# A nanobody against the YCII-related domain of Gimesia aquarii

The surface covered by this nanobody lay on a YCII-related domain protein from Gimesia aquarii. It comprised one face of a helix, the proline-rich loop leading into it, a second loop further along the chain, and small parts of the strands nearby.

The target sequence, which may be one domain of the protein: MPQFMFIYRGGAPQTPGISPEEMQAHLDRWWGWMNEFIDKGVLEPGNALELRGSVVSGDKVIADGPFVESKEMIGGFSILTAASLEEATEVAKGCPIYEYKGKVEVRPVVDNCGEAAPEDT

The starting nanobody (VHH), 117 residues long: QVQLQESGGGLVQPGGSLRLSCAASGSTSSINLMGWYRQAPGKQRELVAAILSNGLAMYADSVKGRFTISRDNAKNTVYLQMNSLKPEDTAVYYCTARNLFTPDEYWGQGTQVTVSS

This is the structural model for those sequences.
């Protein structure tokens, strides 16, 4: 069964003035959307990512954070099992991330059982 | 699994200040929202303040201008600075943490804040 990675970019509120109640409701819509597909057994829960991090090249840390600006930064990911990219794309359209102008990037996972490719430098 | 450890509660006079701390441990890499609820005896629990992993803070109207939430991502610790405390702020304060991508919500054991006149 094909798998697709949902890559969540941006979608964090950027302006002050949002109430805790508004944020709670947004997060509840996130859970509702994900839970629909988790209950169907086709979505694996993903992870949110912190804003902090590092970029490493060999022995060197070349950035104290992610490569991209906050609007393009990956905020998390999920794995969906679906029959096709078209089906996975339709699932992604329901994501609440667009309420704060985020994006879902949908990428097919290569079926090689997690075997790592050699890195080119 | 995430464990939350609160500290900094106590007894304070009206107009005084307290700083609550909440240290998160365990599987914390997926937590993107931390916050504080409070519950006074016989009252419903209410959300007081929350902070996103990107640093955006949110406050209930009842505490705006008096309370400040902040986050030290390196220590996985959230702070609530409470200034100009009033008797109506008396409650047990609970730290919470949420994961956007799972239904899990984690709670601390609570810390008592008492503002006595």
């Amino acid at each position: 069964m094909p798998q697709f990675m949902f890559i969540y970019r941006g979608g964090a509120p950027q302006t002050p003035g949002i109430s805790p109640e508004e944020m709670q409701a947004h997060l509840d819509r996130w859970w509702g959307w994900m839970n629909e597909f988790i209950d169907k057994g086709v979505l694996e829960p993903g992870n949110a990512l912190e804003l902090r991090g590092s970029v490493v090249s060999g022995d060197k840390v070349i950035a104290d954070g992610p490569f991209v600006e906050s609007k393009e930064m990956i905020g998390g990911f999920s794995i969906l099992t679906a029959a096709s990219l078209e089906e996975a794309t339709e699932v992604a359209k329901g994501c609440p991330i667009y309420e704060y102008k985020g994006k879902v990037e949908v990428r097919p996972v290569v079926d090689n059982c997690g075997e790592a490719a050699p890195e080119d430098t | 699994q995430v464990q939350l450890q609160e500290s900094g509660g106590g007894l304070v006079q009206p107009g005084g200040s307290l700083r609550l701390s909440c240290a998160a441990s365990g599987s914390t890499s997926s937590i993107n929202l931390m916050g504080w609820y409070r519950q006074a005896p016989g009252k419903q629990r209410e959300l007081v303040a929350a902070i996103l992993s990107n640093g955006l803070a949110m406050y209930a109207d009842s505490v705006k201008g008096r309370f400040t939430i902040s986050r030290d991502n390196a220590k996985n610790t959230v702070y609530l600075q409470m200034n100009s405390l009033k008797p109506e702020d008396t409650a047990v304060y609970y730290c919470t943490a949420r994961n956007l991508f799972t239904p899990d919500e984690y709670w601390g054991q609570g810390t008592q804040v008492t503002v006595s006149s």

Every structure and every verdict on binding here came from computation, and none from experiment. Residues are numbered sequentially along each chain, without an antibody numbering scheme. Each mutant was built on the best design so far, called the parent, and compared with it.

## The CDR2 and CDR3 loops

The first mutant had serine in place of Pro103, in the binder's CDR3. The starting design could not be placed reliably on the target, so the proline had no contacts to assign. Predicted affinity fell, and the mutant's placement was just as uncertain. Serine allows more backbone freedom than proline, which may have loosened the loop.

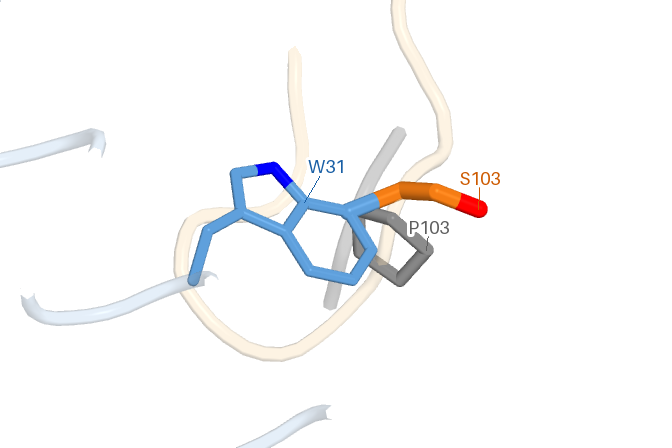
Serine in place of Pro103, shown with target Trp31; in the close-ups the old side chain is gray, the new one orange and the target's residues blue. Each close-up shows one of several predicted models, with close polar atoms joined by dashes; the text goes by what most predictions agree on, which may be fewer bonds.

In CDR2, valine was put in place of Asn54, whose partners were likewise unknown. This mutant scored below the parent and found no definite position on the target. Valine cannot make the hydrogen bonds of an amide and suits tight turns less well, either of which could have mattered.

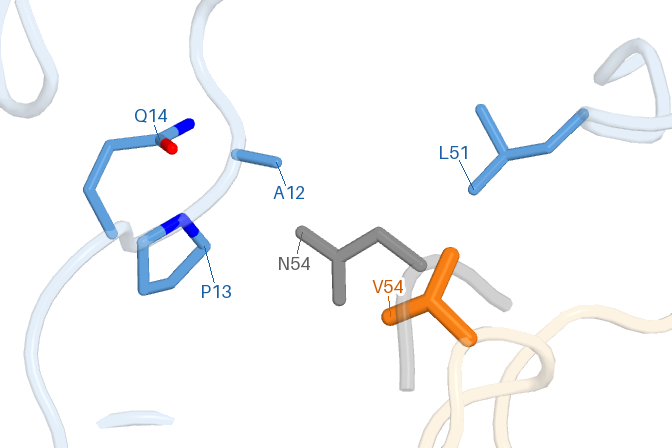
Valine in place of Asn54, with target Ala12, Pro13, Gln14 and Leu51.

Lysine in place of Pro103 exchanged the small ring for a long, charged chain. Predicted binding was reduced, and the docking stayed unresolved. Since serine and lysine both did worse, the loss of proline itself seemed the likelier cause.

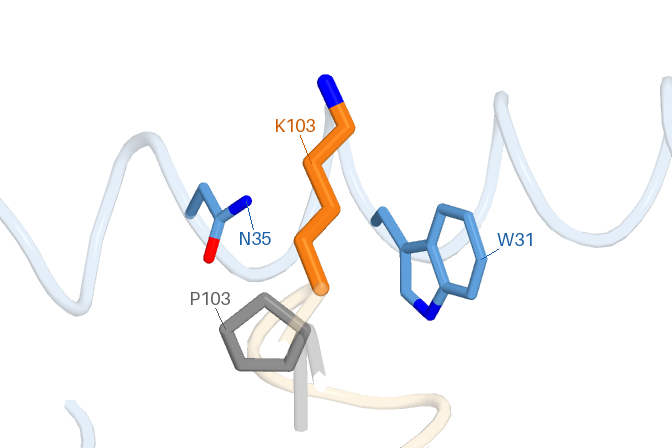
Lysine in place of Pro103, with target Trp31 and Asn35.

Methionine in place of Leu56, another CDR2 residue without assignable contacts, kept the position hydrophobic. By the model, this mutant was less likely to bind. No dependable complex emerged to show why, although methionine is the more flexible side chain and costs more to hold still.

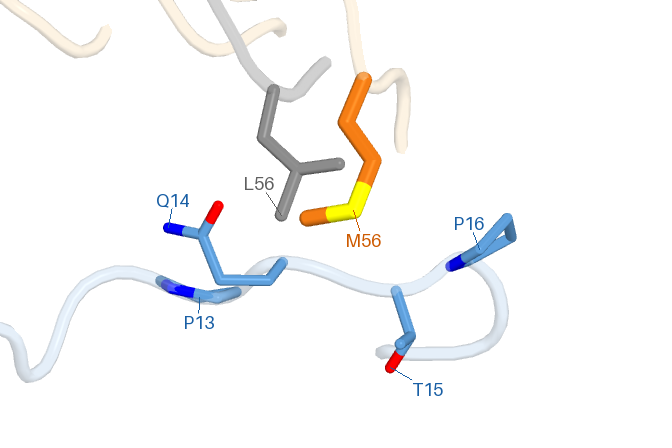
Methionine in place of Leu56, with target Pro13, Gln14, Thr15 and Pro16.

Two residues along, valine went in place of Met58, whose neighbours on the target were also undefined. Predicted affinity decreased. The side chain was now shorter and branched close to the backbone, but there was no trustworthy interface in which to judge its fit.

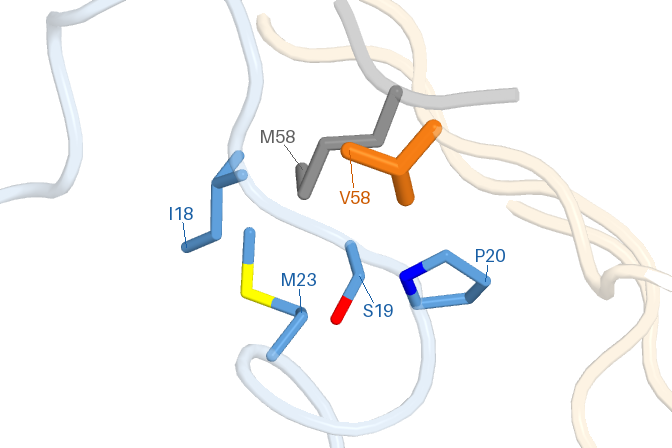
Valine in place of Met58, with target Ile18, Ser19, Pro20 and Met23.

Phenylalanine in place of Met58 put a rigid aromatic ring at the same site. It scored below the parent, with its orientation on the target still in doubt. Hydrophobic character alone was apparently not enough here.

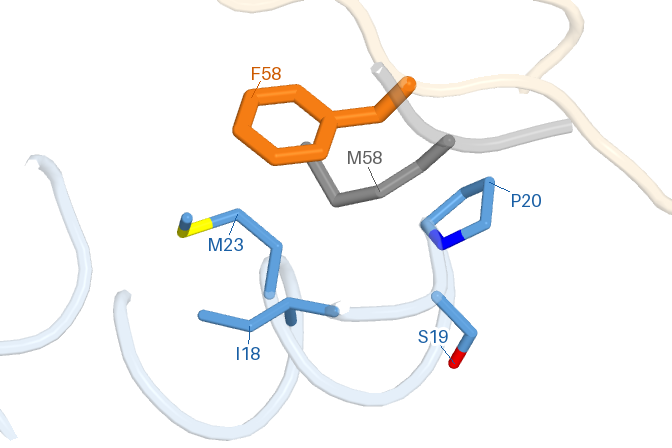
Phenylalanine in place of Met58, with target Ile18, Ser19, Pro20 and Met23.

Back in CDR3, leucine in place of Arg98 removed a positive charge whose partners could not yet be identified. Predicted binding was reduced, and the complex remained ill defined. The target is acidic overall, so giving up a basic residue may have been costly.

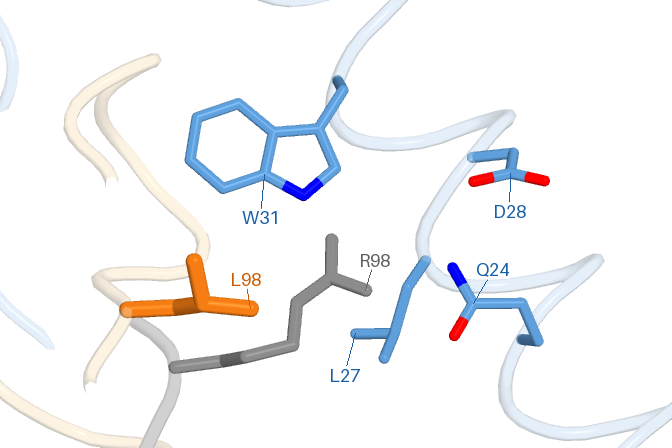
Leucine in place of Arg98, with target Gln24, Leu27, Asp28 and Trp31.

Tyrosine in place of Asn54 brought a large ring to the CDR2 turn. The model rated this mutant less likely to bind and could not settle its position. Taken with valine, the result suggested a preference for a small polar residue.

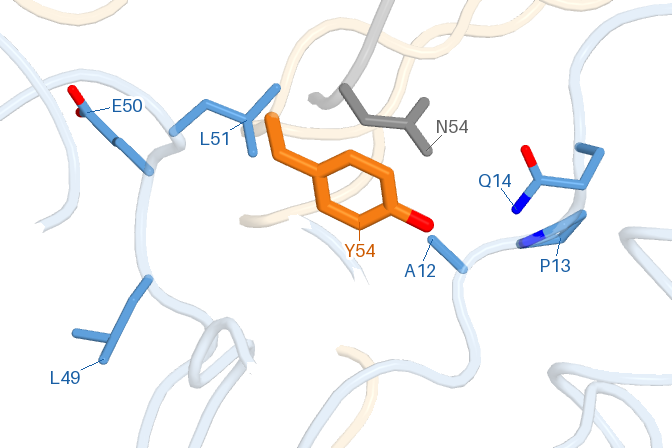
Tyrosine in place of Asn54, with target Ala12, Pro13, Gln14, Leu49, Glu50 and Leu51.

Tyrosine in place of Arg98 kept a large side chain that could donate a hydrogen bond. Predicted affinity fell, again without a reliable docking. Both replacements for this arginine lacked its charge and reach, a plausible common cause.

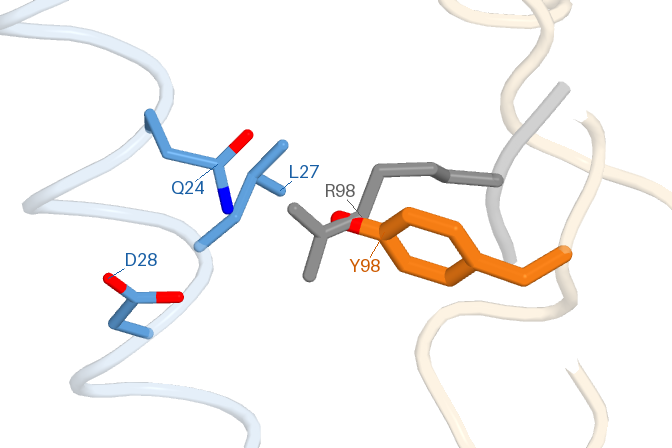
Tyrosine in place of Arg98, with target Gln24, Leu27 and Asp28.

With tyrosine in place of Leu56, an aliphatic side chain became an aromatic one. The mutant scored below the parent, and no firm contacts were available to explain it. Leucine's compact shape may have suited the site better than either methionine or tyrosine.

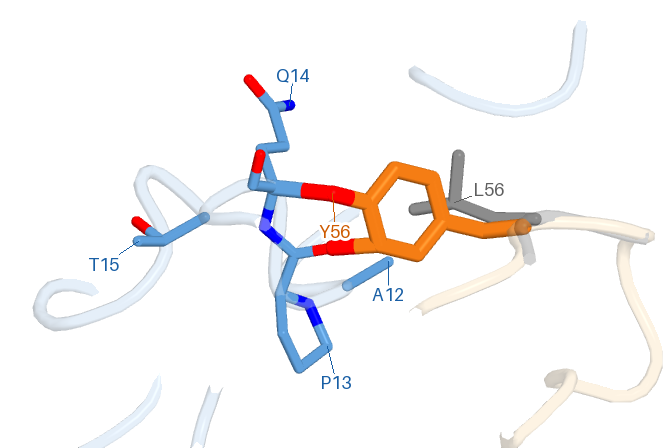
Tyrosine in place of Leu56, with the old binder superposed on the new pose and target Ala12, Pro13, Gln14 and Thr15 drawn.

Asparagine in place of Ser53 slightly enlarged a polar CDR2 residue that had no established partner. Predicted affinity rose, and this mutant became the parent. The nanobody now took up a defined position, with Asn53 resting against the target's Leu51. The longer side chain probably helped to seat CDR2, though one contact hardly explained the settling of the whole complex.

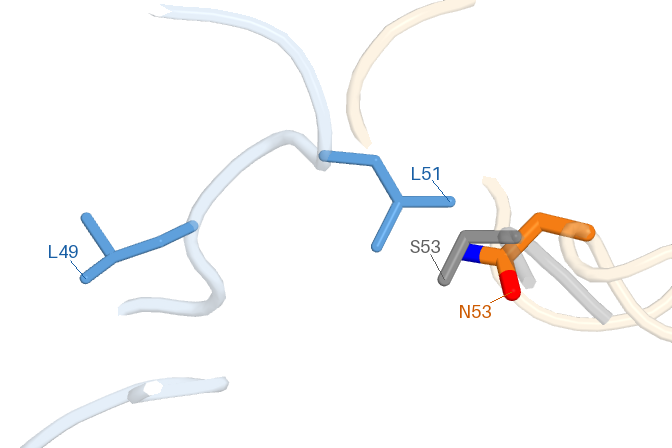
Asparagine in place of Ser53, with target Leu49 and Leu51.

## CDR3 beside the target's Ala48

The next mutant carried phenylalanine in place of Asn99, which had only grazed the target's Ala48. Predicted binding improved, and the mutation was kept. Curiously, the ring made no consistent contact with the target.

The gains lay elsewhere. The binder's Leu100 left target Leu27 and settled on Ala48, while binder Leu33 met target Gln24 and the framework residue Leu47 met target Glu21. Phenylalanine presumably worked indirectly, by altering how CDR3 sat and how the nanobody leaned on the helix.

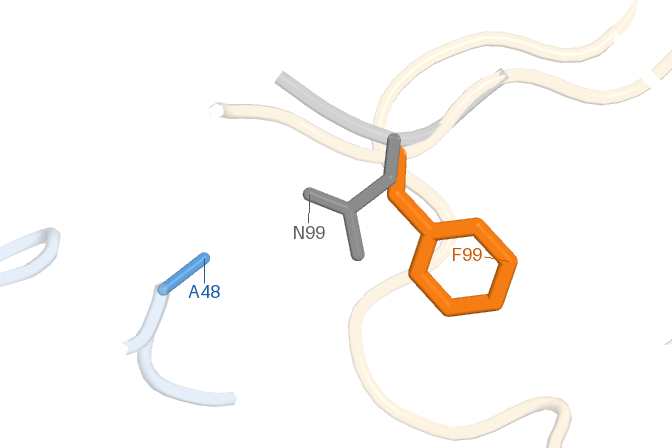
Phenylalanine in place of Asn99, with target Ala48.

## The start of the helix and the loop before it

Glycine in place of Met58 removed a side chain that by now lay against the target's Ile18, Pro20 and Met23. The mutant scored above the parent and replaced it. Glycine only brushed those residues, but the binder's Ala50 now reached target Pro20, and its Leu56 reached target Gln14 and Ile18.

Methionine had probably acted as a spacer, holding its neighbours off the target. A shortage of room would also fit the earlier results with valine and phenylalanine, which are less able than methionine to bend aside.

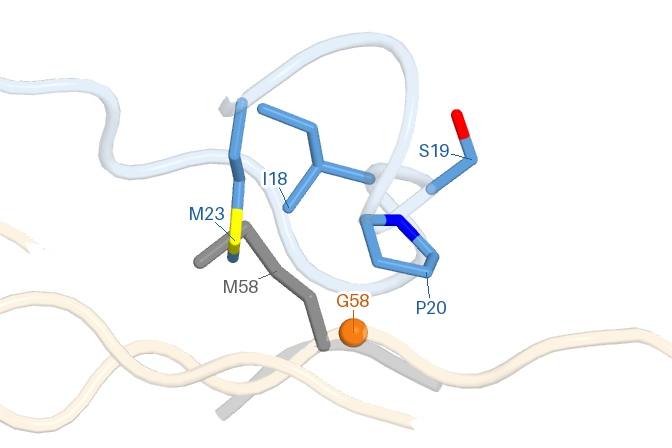
Glycine in place of Met58, with target Ile18, Ser19, Pro20 and Met23.

Arginine was then put in place of Leu52, a CDR2 residue packed against the target's Pro13 and Met23. Predicted affinity fell sharply, and the nanobody no longer docked convincingly. Both partners are nonpolar, so a long, charged side chain would probably have had to shed its water with little compensation, in a space that suited leucine.

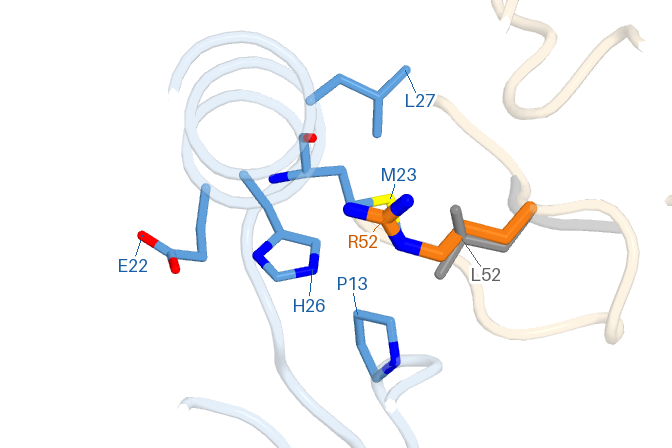
Arginine in place of Leu52, superposed on the parent's pose, with target Pro13, Glu22, Met23, His26 and Leu27.

In CDR1, tyrosine went in place of Leu33, which sat on the helix across target Met23, Gln24 and Leu27. By the model, the mutant was much less likely to bind. Tyrosine kept Met23 and Leu27 but lost Gln24, and the disturbance spread to CDR3.

The binder's Arg98 lost its hydrogen bond to the backbone of target Gln24, and its Glu105 lost one to the same residue. Binder Leu100 also came off target Ala48. A new contact between binder Phe101 and target Gly75 did not compensate. The larger ring seemed to have wedged the surfaces out of register.

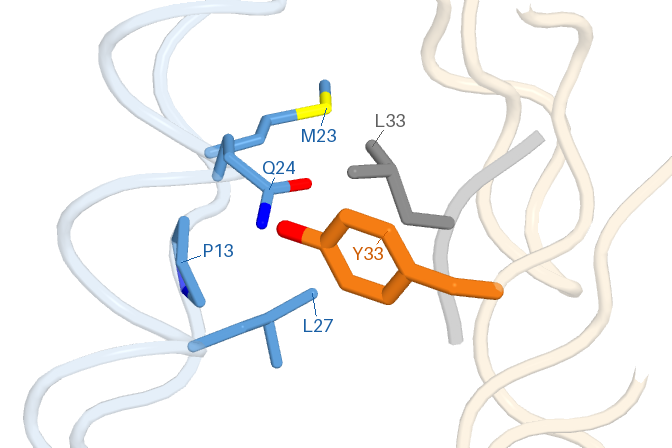
Tyrosine in place of Leu33, with target Pro13, Met23, Gln24 and Leu27.

Threonine in place of Gly58 restored a small side chain where glycine had skimmed target Ile18, Pro20 and Met23. Predicted binding was greatly reduced, and the defined docking was lost. Threonine branches next to the backbone, as valine does, and probably could not fit once the surfaces had closed over the glycine.

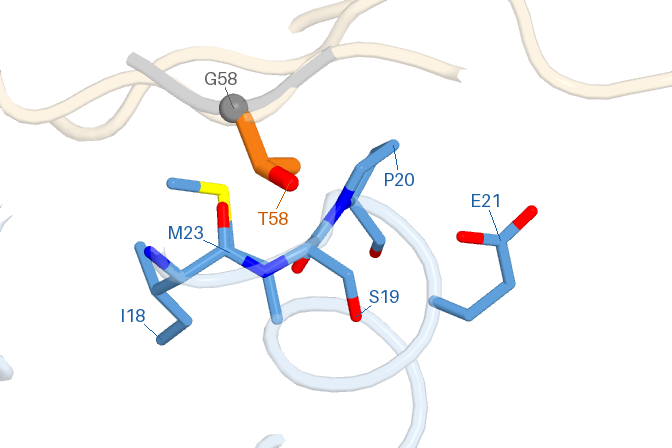
Threonine in place of Gly58, superposed on the parent's pose, with target Ile18, Ser19, Pro20, Glu21 and Met23.

## The polar rim

Glutamate in place of Ser30 lengthened a CDR1 residue that made only glancing contact with the target's Ala48 and Glu50. Predicted affinity increased, and the mutant took over as parent. Glu30 lay against target Glu50 and hydrogen-bonded to it through its own backbone, while also bonding to the backbone of target Leu51.

Two neighbouring glutamates might be expected to repel. Here the extra reach and the backbone hydrogen bonds apparently outweighed that, perhaps because water could screen the charges at the edge of the interface.

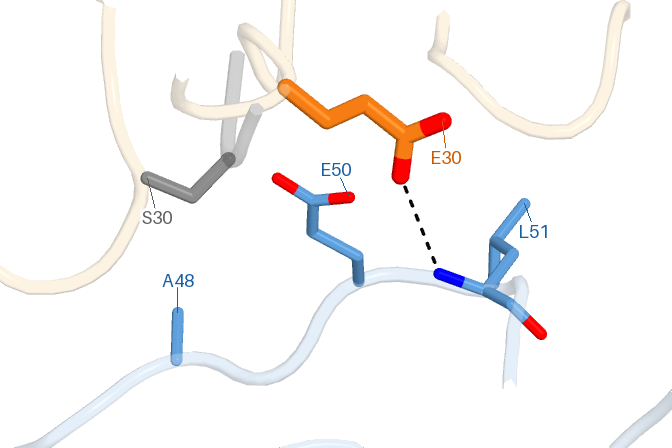
Glutamate in place of Ser30, with target Ala48, Glu50 and Leu51.

Glutamine in place of Glu105 neutralized a CDR3 residue that, in this parent, lay just within reach of the target's Gln24. Predicted binding was essentially unchanged, and the parent was retained. Glutamine made the same marginal contact, suggesting that the charge mattered little there.

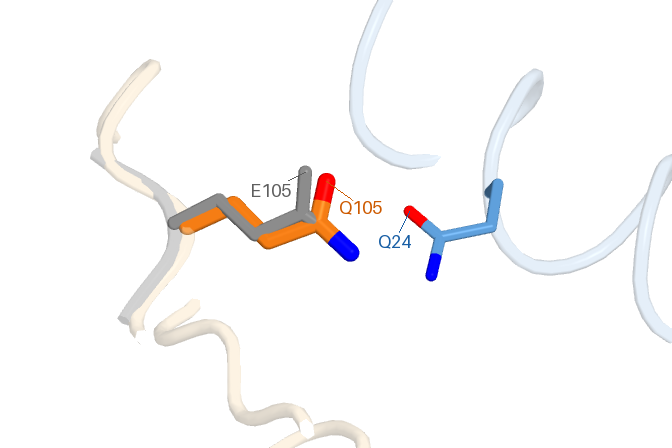
Glutamine in place of Glu105, with target Gln24.

## The whole interface

The best design combined Asn53, Phe99, Gly58 and Glu30. It scored far above the starting nanobody, and its interface was predicted with confidence.

Its sequence: QVQLQESGGGLVQPGGSLRLSCAASGSTSEINLMGWYRQAPGKQRELVAAILNNGLAGYADSVKGRFTISRDNAKNTVYLQMNSLKPEDTAVYYCTARFLFTPDEYWGQGTQVTVSS

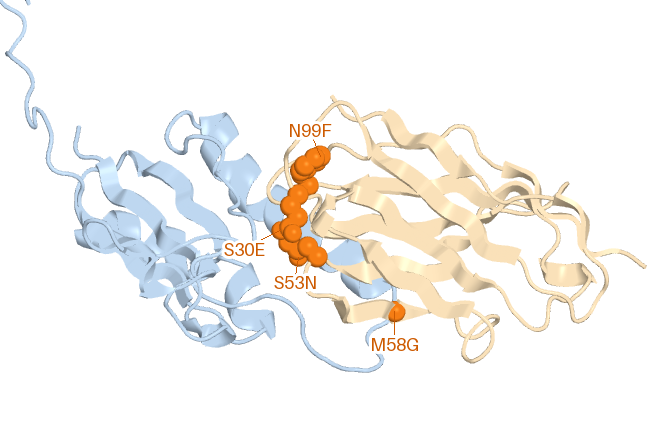
The final complex, with the target in pale blue, the binder in pale orange and the side chains that differ from the start as orange spheres.

The predictions favored a closely fitted, largely hydrophobic cover for the target's helix and the loop before it. The binder's Leu33 lay on target Met23, Gln24 and Leu27, its Leu52 on Pro13, and its Leu56 on Pro13, Gln14, Ile18 and Met23. Leucine outscored every alternative tried at those positions. Binder Ala50 and Leu47 covered target Pro20, with Leu47 also reaching Glu21, and glycine at binder position 58 appeared to permit that close approach.

CDR3 covered the far end of the helix. Binder Phe101 nestled among target Tyr8, Trp30, Met34, Gly46, Asn47 and Ala48, and binder Leu100 met Trp30 and Ala48. Neither was mutated, so the case for large hydrophobic residues there rested on contacts alone. Binder Pro103 lay against target Trp31, and phenylalanine was favored at position 99, seemingly as support for the loop.

The preferred polar residues had specific partners. Binder Arg98 formed a salt bridge with target Asp28, hydrogen-bonded to both the side chain and backbone of Gln24, and leaned on Leu27. Binder Asn54 bonded to the backbone of target Pro13, while binder Asn53 and Glu30 held the loop at Glu50 and Leu51. Position 105 accepted glutamate or glutamine.

The predictions argued most strongly against arginine at binder position 52, tyrosine at 33 and a branched side chain at 58. More tentatively, because those mutants were made before the docking was defined, they favored keeping Asn54, Leu56, Arg98 and Pro103.